The binder covers a mostly helical surface of its target, an EthD family reductase from Pseudonocardia, where nonpolar side chains lie between charged ones and strands complete the patch. The binder is a helical miniprotein of 79 residues. All structures and binding effects here are computed predictions, not experimental findings.

Target sequence: MYLLTATYAHPDDPERFLAHFRDVHSPIVRRFPGLRHLSWSRCETADGTPPPDHLIARVGFADRESALAALASPAGKEAVDDLALFAGAGVRIDLGEEVVEL

Starting binder sequence: DEFLKGLNYDERLFYYAETMMNHFREEMKEAKTKEEKKKILKSYLFLFKIVFRDEPKVKKKFLKKFGKELLNFIKEVNQ

Folding the sequences together gives this model.
Amino acid sequence: MYLLTATYAHPDDPERFLAHFRDVHSPIVRRFPGLRHLSWSRCETADGTPPPDHLIARVGFADRESALAALASPAGKEAVDDLALFAGAGVRIDLGEEVVEL
Amino acid sequence: DEFLKGLNYDERLFYYAETMMNHFREEMKEAKTKEEKKKILKSYLFLFKIVFRDEPKVKKKFLKKFGKELLNFIKEVNQ
């Protein structure tokens, strides 16, 4: 599977971030053509100190072309536009093949 | 889409990049402030960077066709 991984920096208001991500952003991503996987996790550290990042989302496709086609689609444009509404602290996008060991 | 089925891989990638360029133009046309235009430009430059990663042939074709136009937008936003 080919993953687009979005890593979000710490927002000023974490509860507002999560509500928007869950209720607005995630539904837009669910409309991506060719979507095979969508998951996310809130970041924590073992010792309870603030982690370097706030939230990591994983968006899965069959291959690189499928991921690019989704980004070029109307839903992809909506998702990128939506980043300005809740991800003002920053987001890093990484792309790569997922190697599944289990 | 049946149109895309008649294209090879590089042609499909160029079509996606071209589609993104069309959306970019529409958003820049509708933007009302310089701050809005900066945000739109930043988002689309990020998307183009993703599409062109490890795709030098598609990148060259895109910049040959749209490079001057894209540069003019960058200059407009930074004035």

On binder helix 2, Y9, R12 and Y16 gather around target E65, M20 rests on target A72, and H23 and E27 meet target K77. On helix 3, F46, L47 and I50 cover target L71, V80, I93 and L95, while binder loop residue E55 pairs with target R64. Each mutant is made from and compared with the reference, the best binder so far.

The first mutant changes M to Y at position 20 and N to E at position 72. Binder M20 lies against target A72, while binder N72, in helix 4, has no steady contact. The predicted effect on binding is favorable, and this mutant becomes the reference. Y20 keeps target A72, reaches target L71 and hydrogen bonds to the backbone of target L68, although binder E27 loses its salt bridge to target K77. The ring and its hydroxyl plausibly explain the gain, but the effect of binder E72, still off the interface, cannot be separated out.

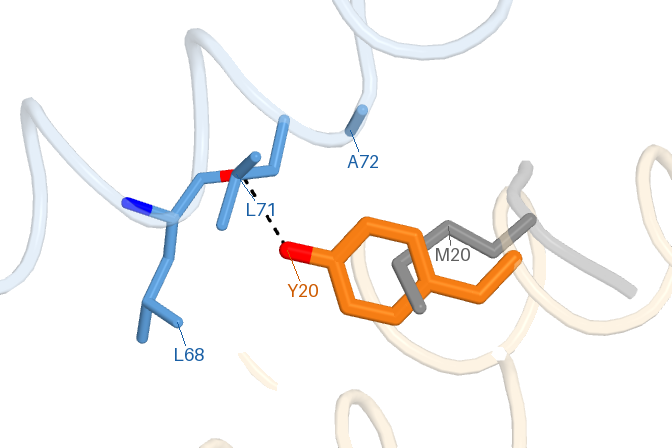
M to Y at position 20 beside target L68, L71 and A72, with the old side chain gray, the new one orange and target residues blue. Here and below, any dashes link polar atoms that lie close in one sampled model; the text counts only contacts that most of the models share.

The edit R to N at position 12 replaces a helix 2 arginine that lies along target E65 and forms a salt bridge with it. It is predicted to be very unfavorable for binding. The mutant cannot be placed confidently on the target. Short and neutral, asparagine probably cannot replace the charge pair.

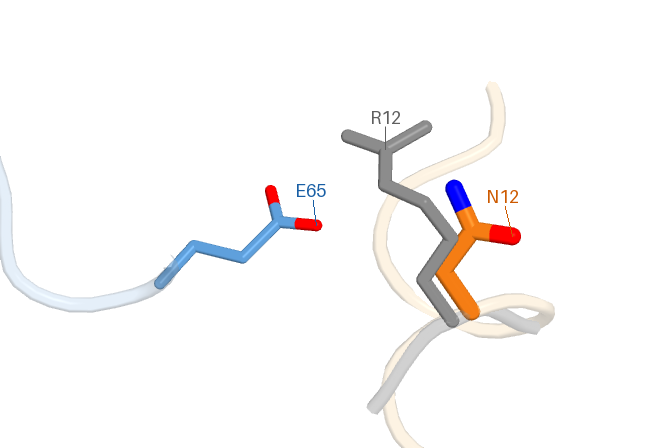
R to N at position 12, overlaid on the reference pose, with target E65.

Another mutant combines H to D at position 23 with V to F at position 51. H23 contacts target A72 and K77, and V51, in helix 3, grazes target R64 and L68. In this variant, the modelled interaction is greatly weakened. D23 keeps only target K77, F51 settles on target L68, and binder E27 parts from target D81. These changes do not reveal which edit is responsible.

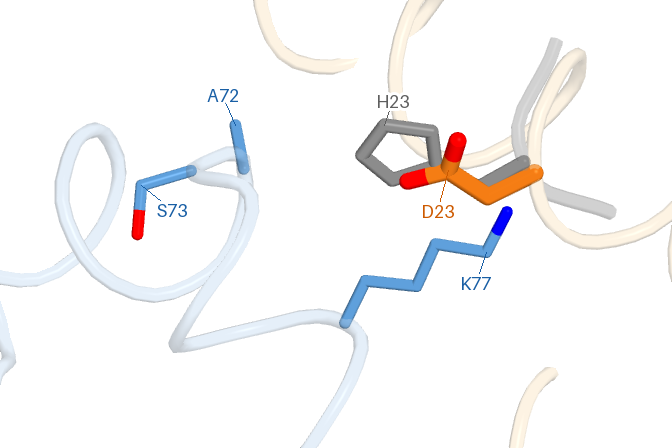
H to D at position 23, with target A72, S73 and K77.

The edit V to E at position 51 puts a charge where valine lightly touches target R64 and L68. Its predicted effect on binding is strongly detrimental. E51 makes the same marginal contacts and no salt bridge with target R64. A likely cost is an unpaired carboxylate beside a nonpolar leucine.

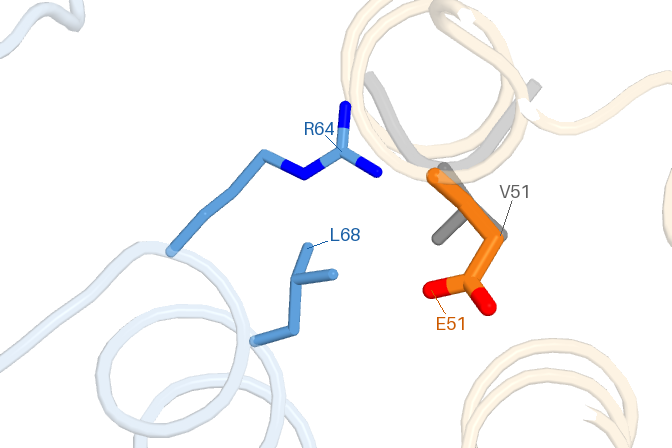
V to E at position 51, with target R64 and L68.

Three edits come together: Y to W at position 16, Y to N at position 20 and V to T at position 51. Y16 hydrogen bonds to target E65 and covers target L68, A69 and A72; Y20 engages target L68, L71 and A72; V51 skims target R64 and L68. The combination is predicted to be very unfavorable for binding. No reliable pose emerges. Losing both tyrosines may strip helix 2 of much of its fit, though no single edit can be blamed.

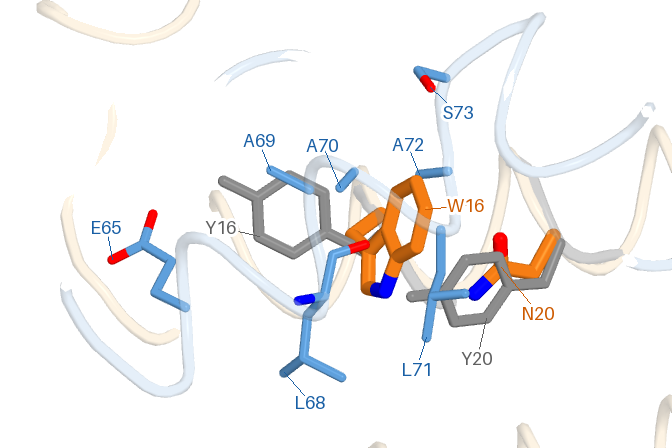
Y to W at position 16 and Y to N at position 20, overlaid on the reference pose, with target E65 and L68 through S73.

The edit R to K at position 12 exchanges the partner of target E65 for another positive residue. In this variant, the computed interaction is greatly weakened. The binder's placement becomes uncertain, which suggests that charge is not enough and that arginine's reach or its flat, hydrogen-bonding guanidinium group matters.

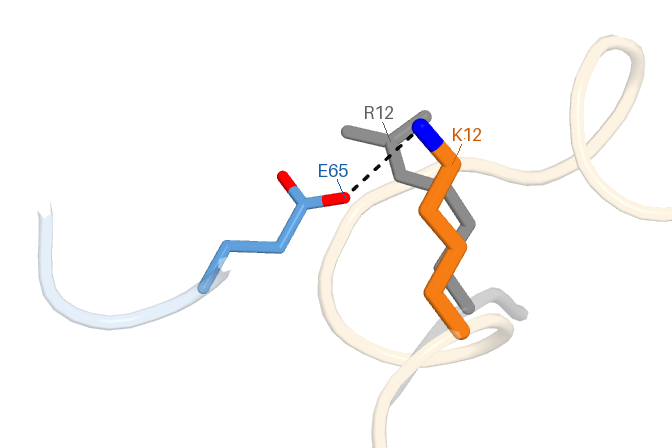
R to K at position 12, with target E65.

The next mutant carries E to Q at position 26, I to T at position 50 and V to I at position 51. E26 brushes target K77, and V51 brushes target R64 and L68. I50 sits against target L68 and L95 and makes a backbone hydrogen bond to target R64. The predicted effect on binding is strongly detrimental. There is no dependable pose to inspect. A small polar threonine facing leucines is a reasonable suspect, but the edits are not tested separately.

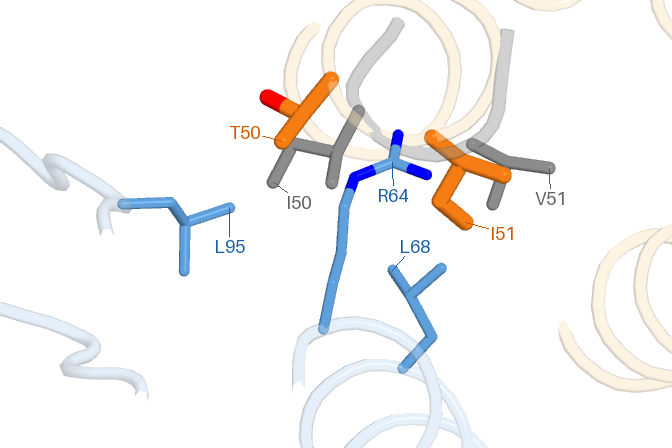
I to T at position 50 and V to I at position 51, overlaid on the reference pose, with target R64, L68 and L95.

The edit K to R at position 39 alters a helix 3 residue with no lasting target contact. It is predicted to be favorable for binding and is carried into the reference. R39 only grazes target A84, too little to explain the gain.

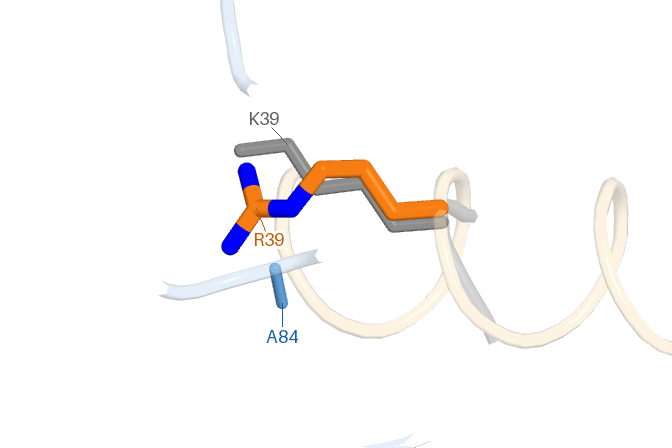
K to R at position 39, with target A84.

The edit V to F at position 51 now comes alone, replacing a valine that rests on target L68 in the current reference. In this variant, the modelled interaction is greatly weakened. F51 still meets target L68, but binder Y16 loses contact with that leucine and binder Y20 loses its hydrogen bond to it. Binder E27 also leaves target D81. In these surroundings, the larger ring seems to displace its neighbors.

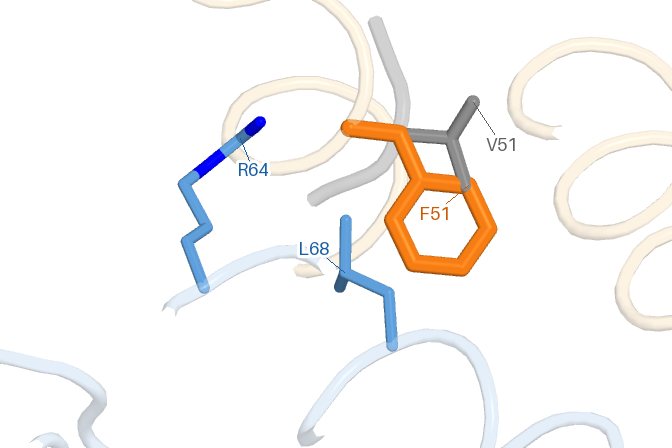
V to F at position 51, with target R64 and L68.

One mutant pairs R to Q at position 12 with Y to F at position 44. R12 forms the salt bridge to target E65, and Y44, in helix 3, touches target V80. The predicted effect on binding is strongly detrimental. The complex has no trustworthy pose. Loss of the salt bridge would fit the earlier results at position 12, although the missing tyrosine hydroxyl may contribute.

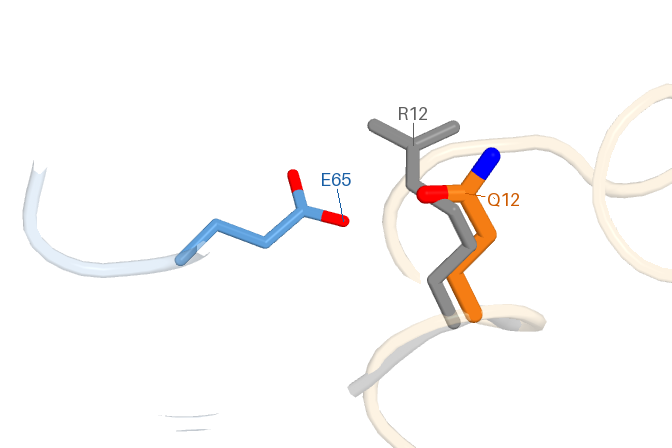
R to Q at position 12, overlaid on the reference pose, with target E65.

Another joins H to T at position 23, L to F at position 47 and V to F at position 51. H23 contacts target A72 and K77, L47 contacts target L71, and V51 contacts target L68. The set is predicted to be favorable for binding, and all three edits enter the reference. The binder shifts on the target, with T23 on target K77, F47 across target L71 and A72, and F51 on target L68. Binder L13 now reaches target L68, binder Y20 reaches target K77, and binder S43 hydrogen bonds to target D81, while binder Y16 and T19 give up some packing. Since F51 alone fares poorly, its companions probably allow an arrangement that has room for the ring.

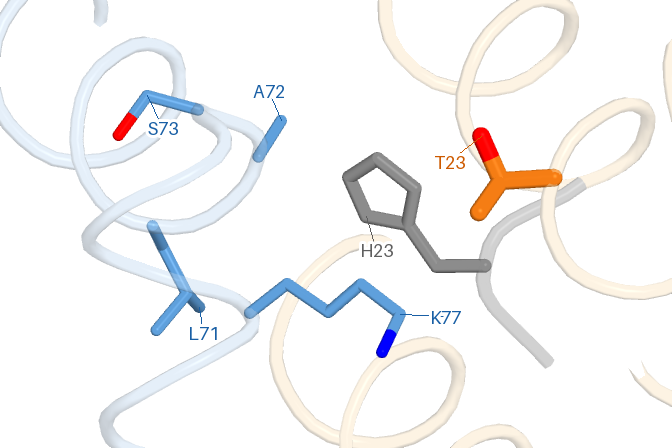
H to T at position 23, with target L71, A72, S73 and K77.

The edit T to D at position 23 replaces the threonine lying against target K77. In this variant, the predicted interaction is roughly preserved, and the reference keeps T23. D23 scarcely reaches target K77. Attraction between the opposite charges may offset the lost packing.

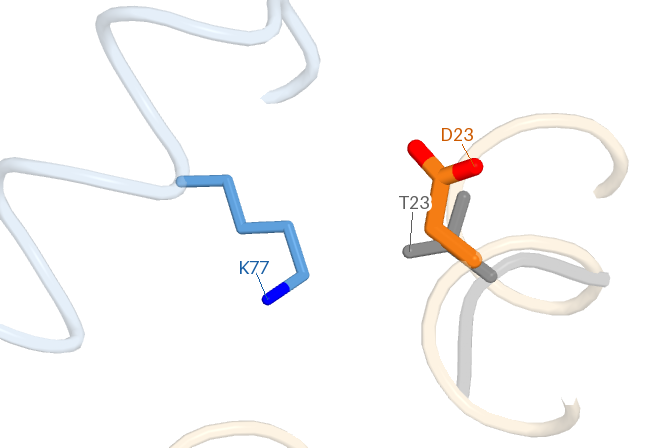
T to D at position 23, with target K77.

The next edits are R to Q at position 12, Y to R at position 44 and F to Y at position 47. R12 pairs with target E65, Y44 now touches target K77, and F47 covers target L71 and A72. Together they are predicted to be very unfavorable for binding. No pose can be assigned with confidence. Each edit has a possible cost: a lost salt bridge, a positive charge near a lysine, and a hydroxyl against nonpolar surface.

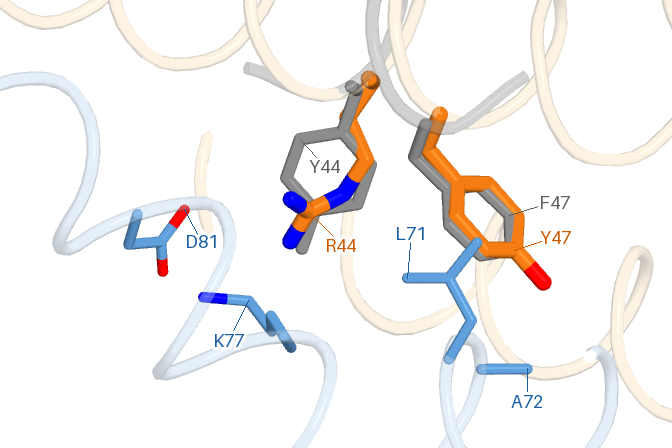
F to Y at position 47 and Y to R at position 44, overlaid on the reference pose, with target L71, A72, K77 and D81.

The edit F to W at position 51 enlarges the ring resting on target L68. Its computed effect on binding is strongly detrimental. The binder no longer has a well-defined placement, perhaps because the space that accepts phenylalanine is too tight for an indole.

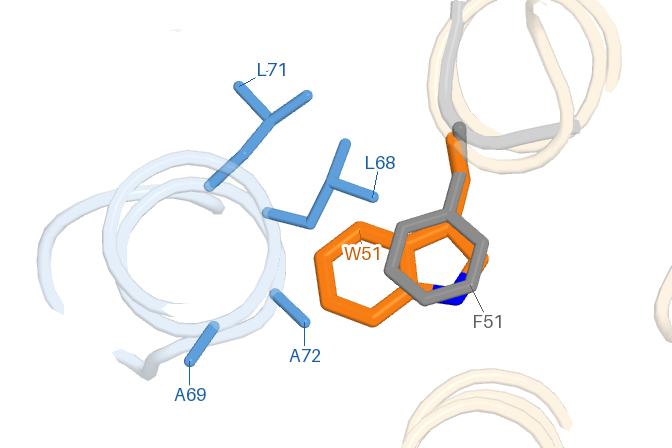
F to W at position 51, overlaid on the reference pose, with target L68, A69, L71 and A72.

The edit T to E at position 19 changes a helix 2 residue that has no steady target contact in this reference. In this variant, the modelled interaction is strengthened, and the mutant becomes the reference. E19 also stays clear of the target. Elsewhere, binder F46 gains target V80 and binder F51 gains target A72, while binder Y44 leaves target K77. The benefit appears indirect, and the contacts do not show how it arises.

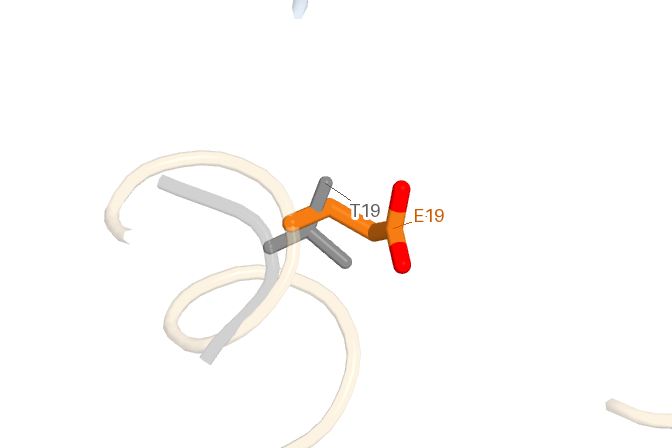
T to E at position 19, with no target residue near enough to be drawn.

The edit R to A at position 12 trims the side chain paired with target E65 to a methyl group. Its predicted effect on binding is strongly detrimental. A12 hardly touches target E65, and binder Y16 loses both its hydrogen bond and its packing there. Binder E55 stops packing against target R64, though binder R53 gains a backbone hydrogen bond to it. Beyond its own salt bridge, R12 seems to help hold neighboring contacts in place.

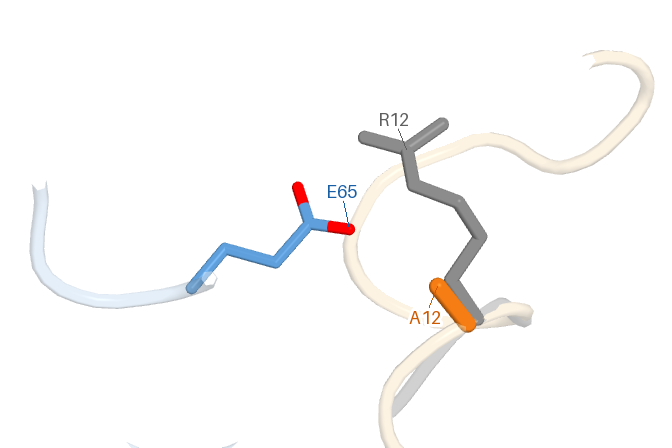
R to A at position 12, with target E65.

A further mutant combines Y to M at position 16 with T to D at position 23. Y16 hydrogen bonds to target E65 and lies against target E65 and A69, while T23 touches target K77. The pair is predicted to be unfavorable for binding. M16 retains only target A69, and D23 has no steady contact. Binder R12 also loses packing against target E65, and binder F51 against target A72. Because D23 alone is about neutral in an earlier reference, the loss of the tyrosine is the likelier cause.

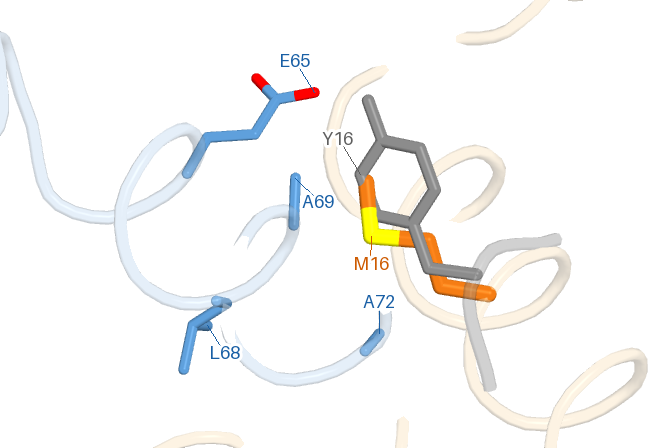
Y to M at position 16, with target E65, L68, A69 and A72.

The best design overall is the reference carrying E19, Y20, T23, R39, F47, F51 and E72. It is predicted to bind far better than the starting design, and its interface is modelled with confidence.

Final binder sequence: DEFLKGLNYDERLFYYAEEYMNTFREEMKEAKTKEEKKRILKSYLFFFKIFFRDEPKVKKKFLKKFGKELLEFIKEVNQ

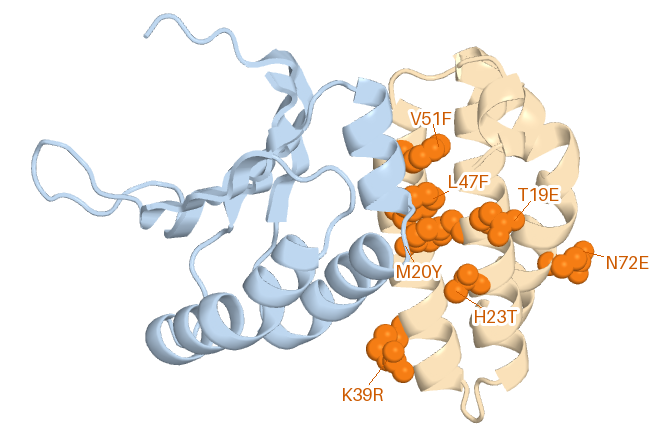
The whole final complex, with the target pale blue, the binder pale orange and the side chains that differ from the start as orange spheres.

The predictions favor a binder that holds target E65 with an arginine at position 12, supported by a hydrogen-bonding tyrosine at position 16. Over target L68, L71 and A72 they favor nonpolar and aromatic side chains, here binder L13, Y20, F47 and F51, with binder F46 and I50 extending the cover to the strand at target I93. Polar contacts border this core: binder E55 with target R64, binder E27 with target K77, and binder S43 with target D81. Position 23 accepts threonine or aspartate in the shifted pose, and binder E19 and R39 help for reasons the contacts leave open.

The predictions disfavor replacing binder R12, even with lysine, and placing glutamate or tryptophan at position 51. More polar residues at positions 20, 47 and 50, such as asparagine, tyrosine and threonine respectively, are suspect, though they appear only in combined mutants. Added bulk has to suit its neighbors: phenylalanine at position 51 is favored together with T23 and F47, and strongly disfavored without them.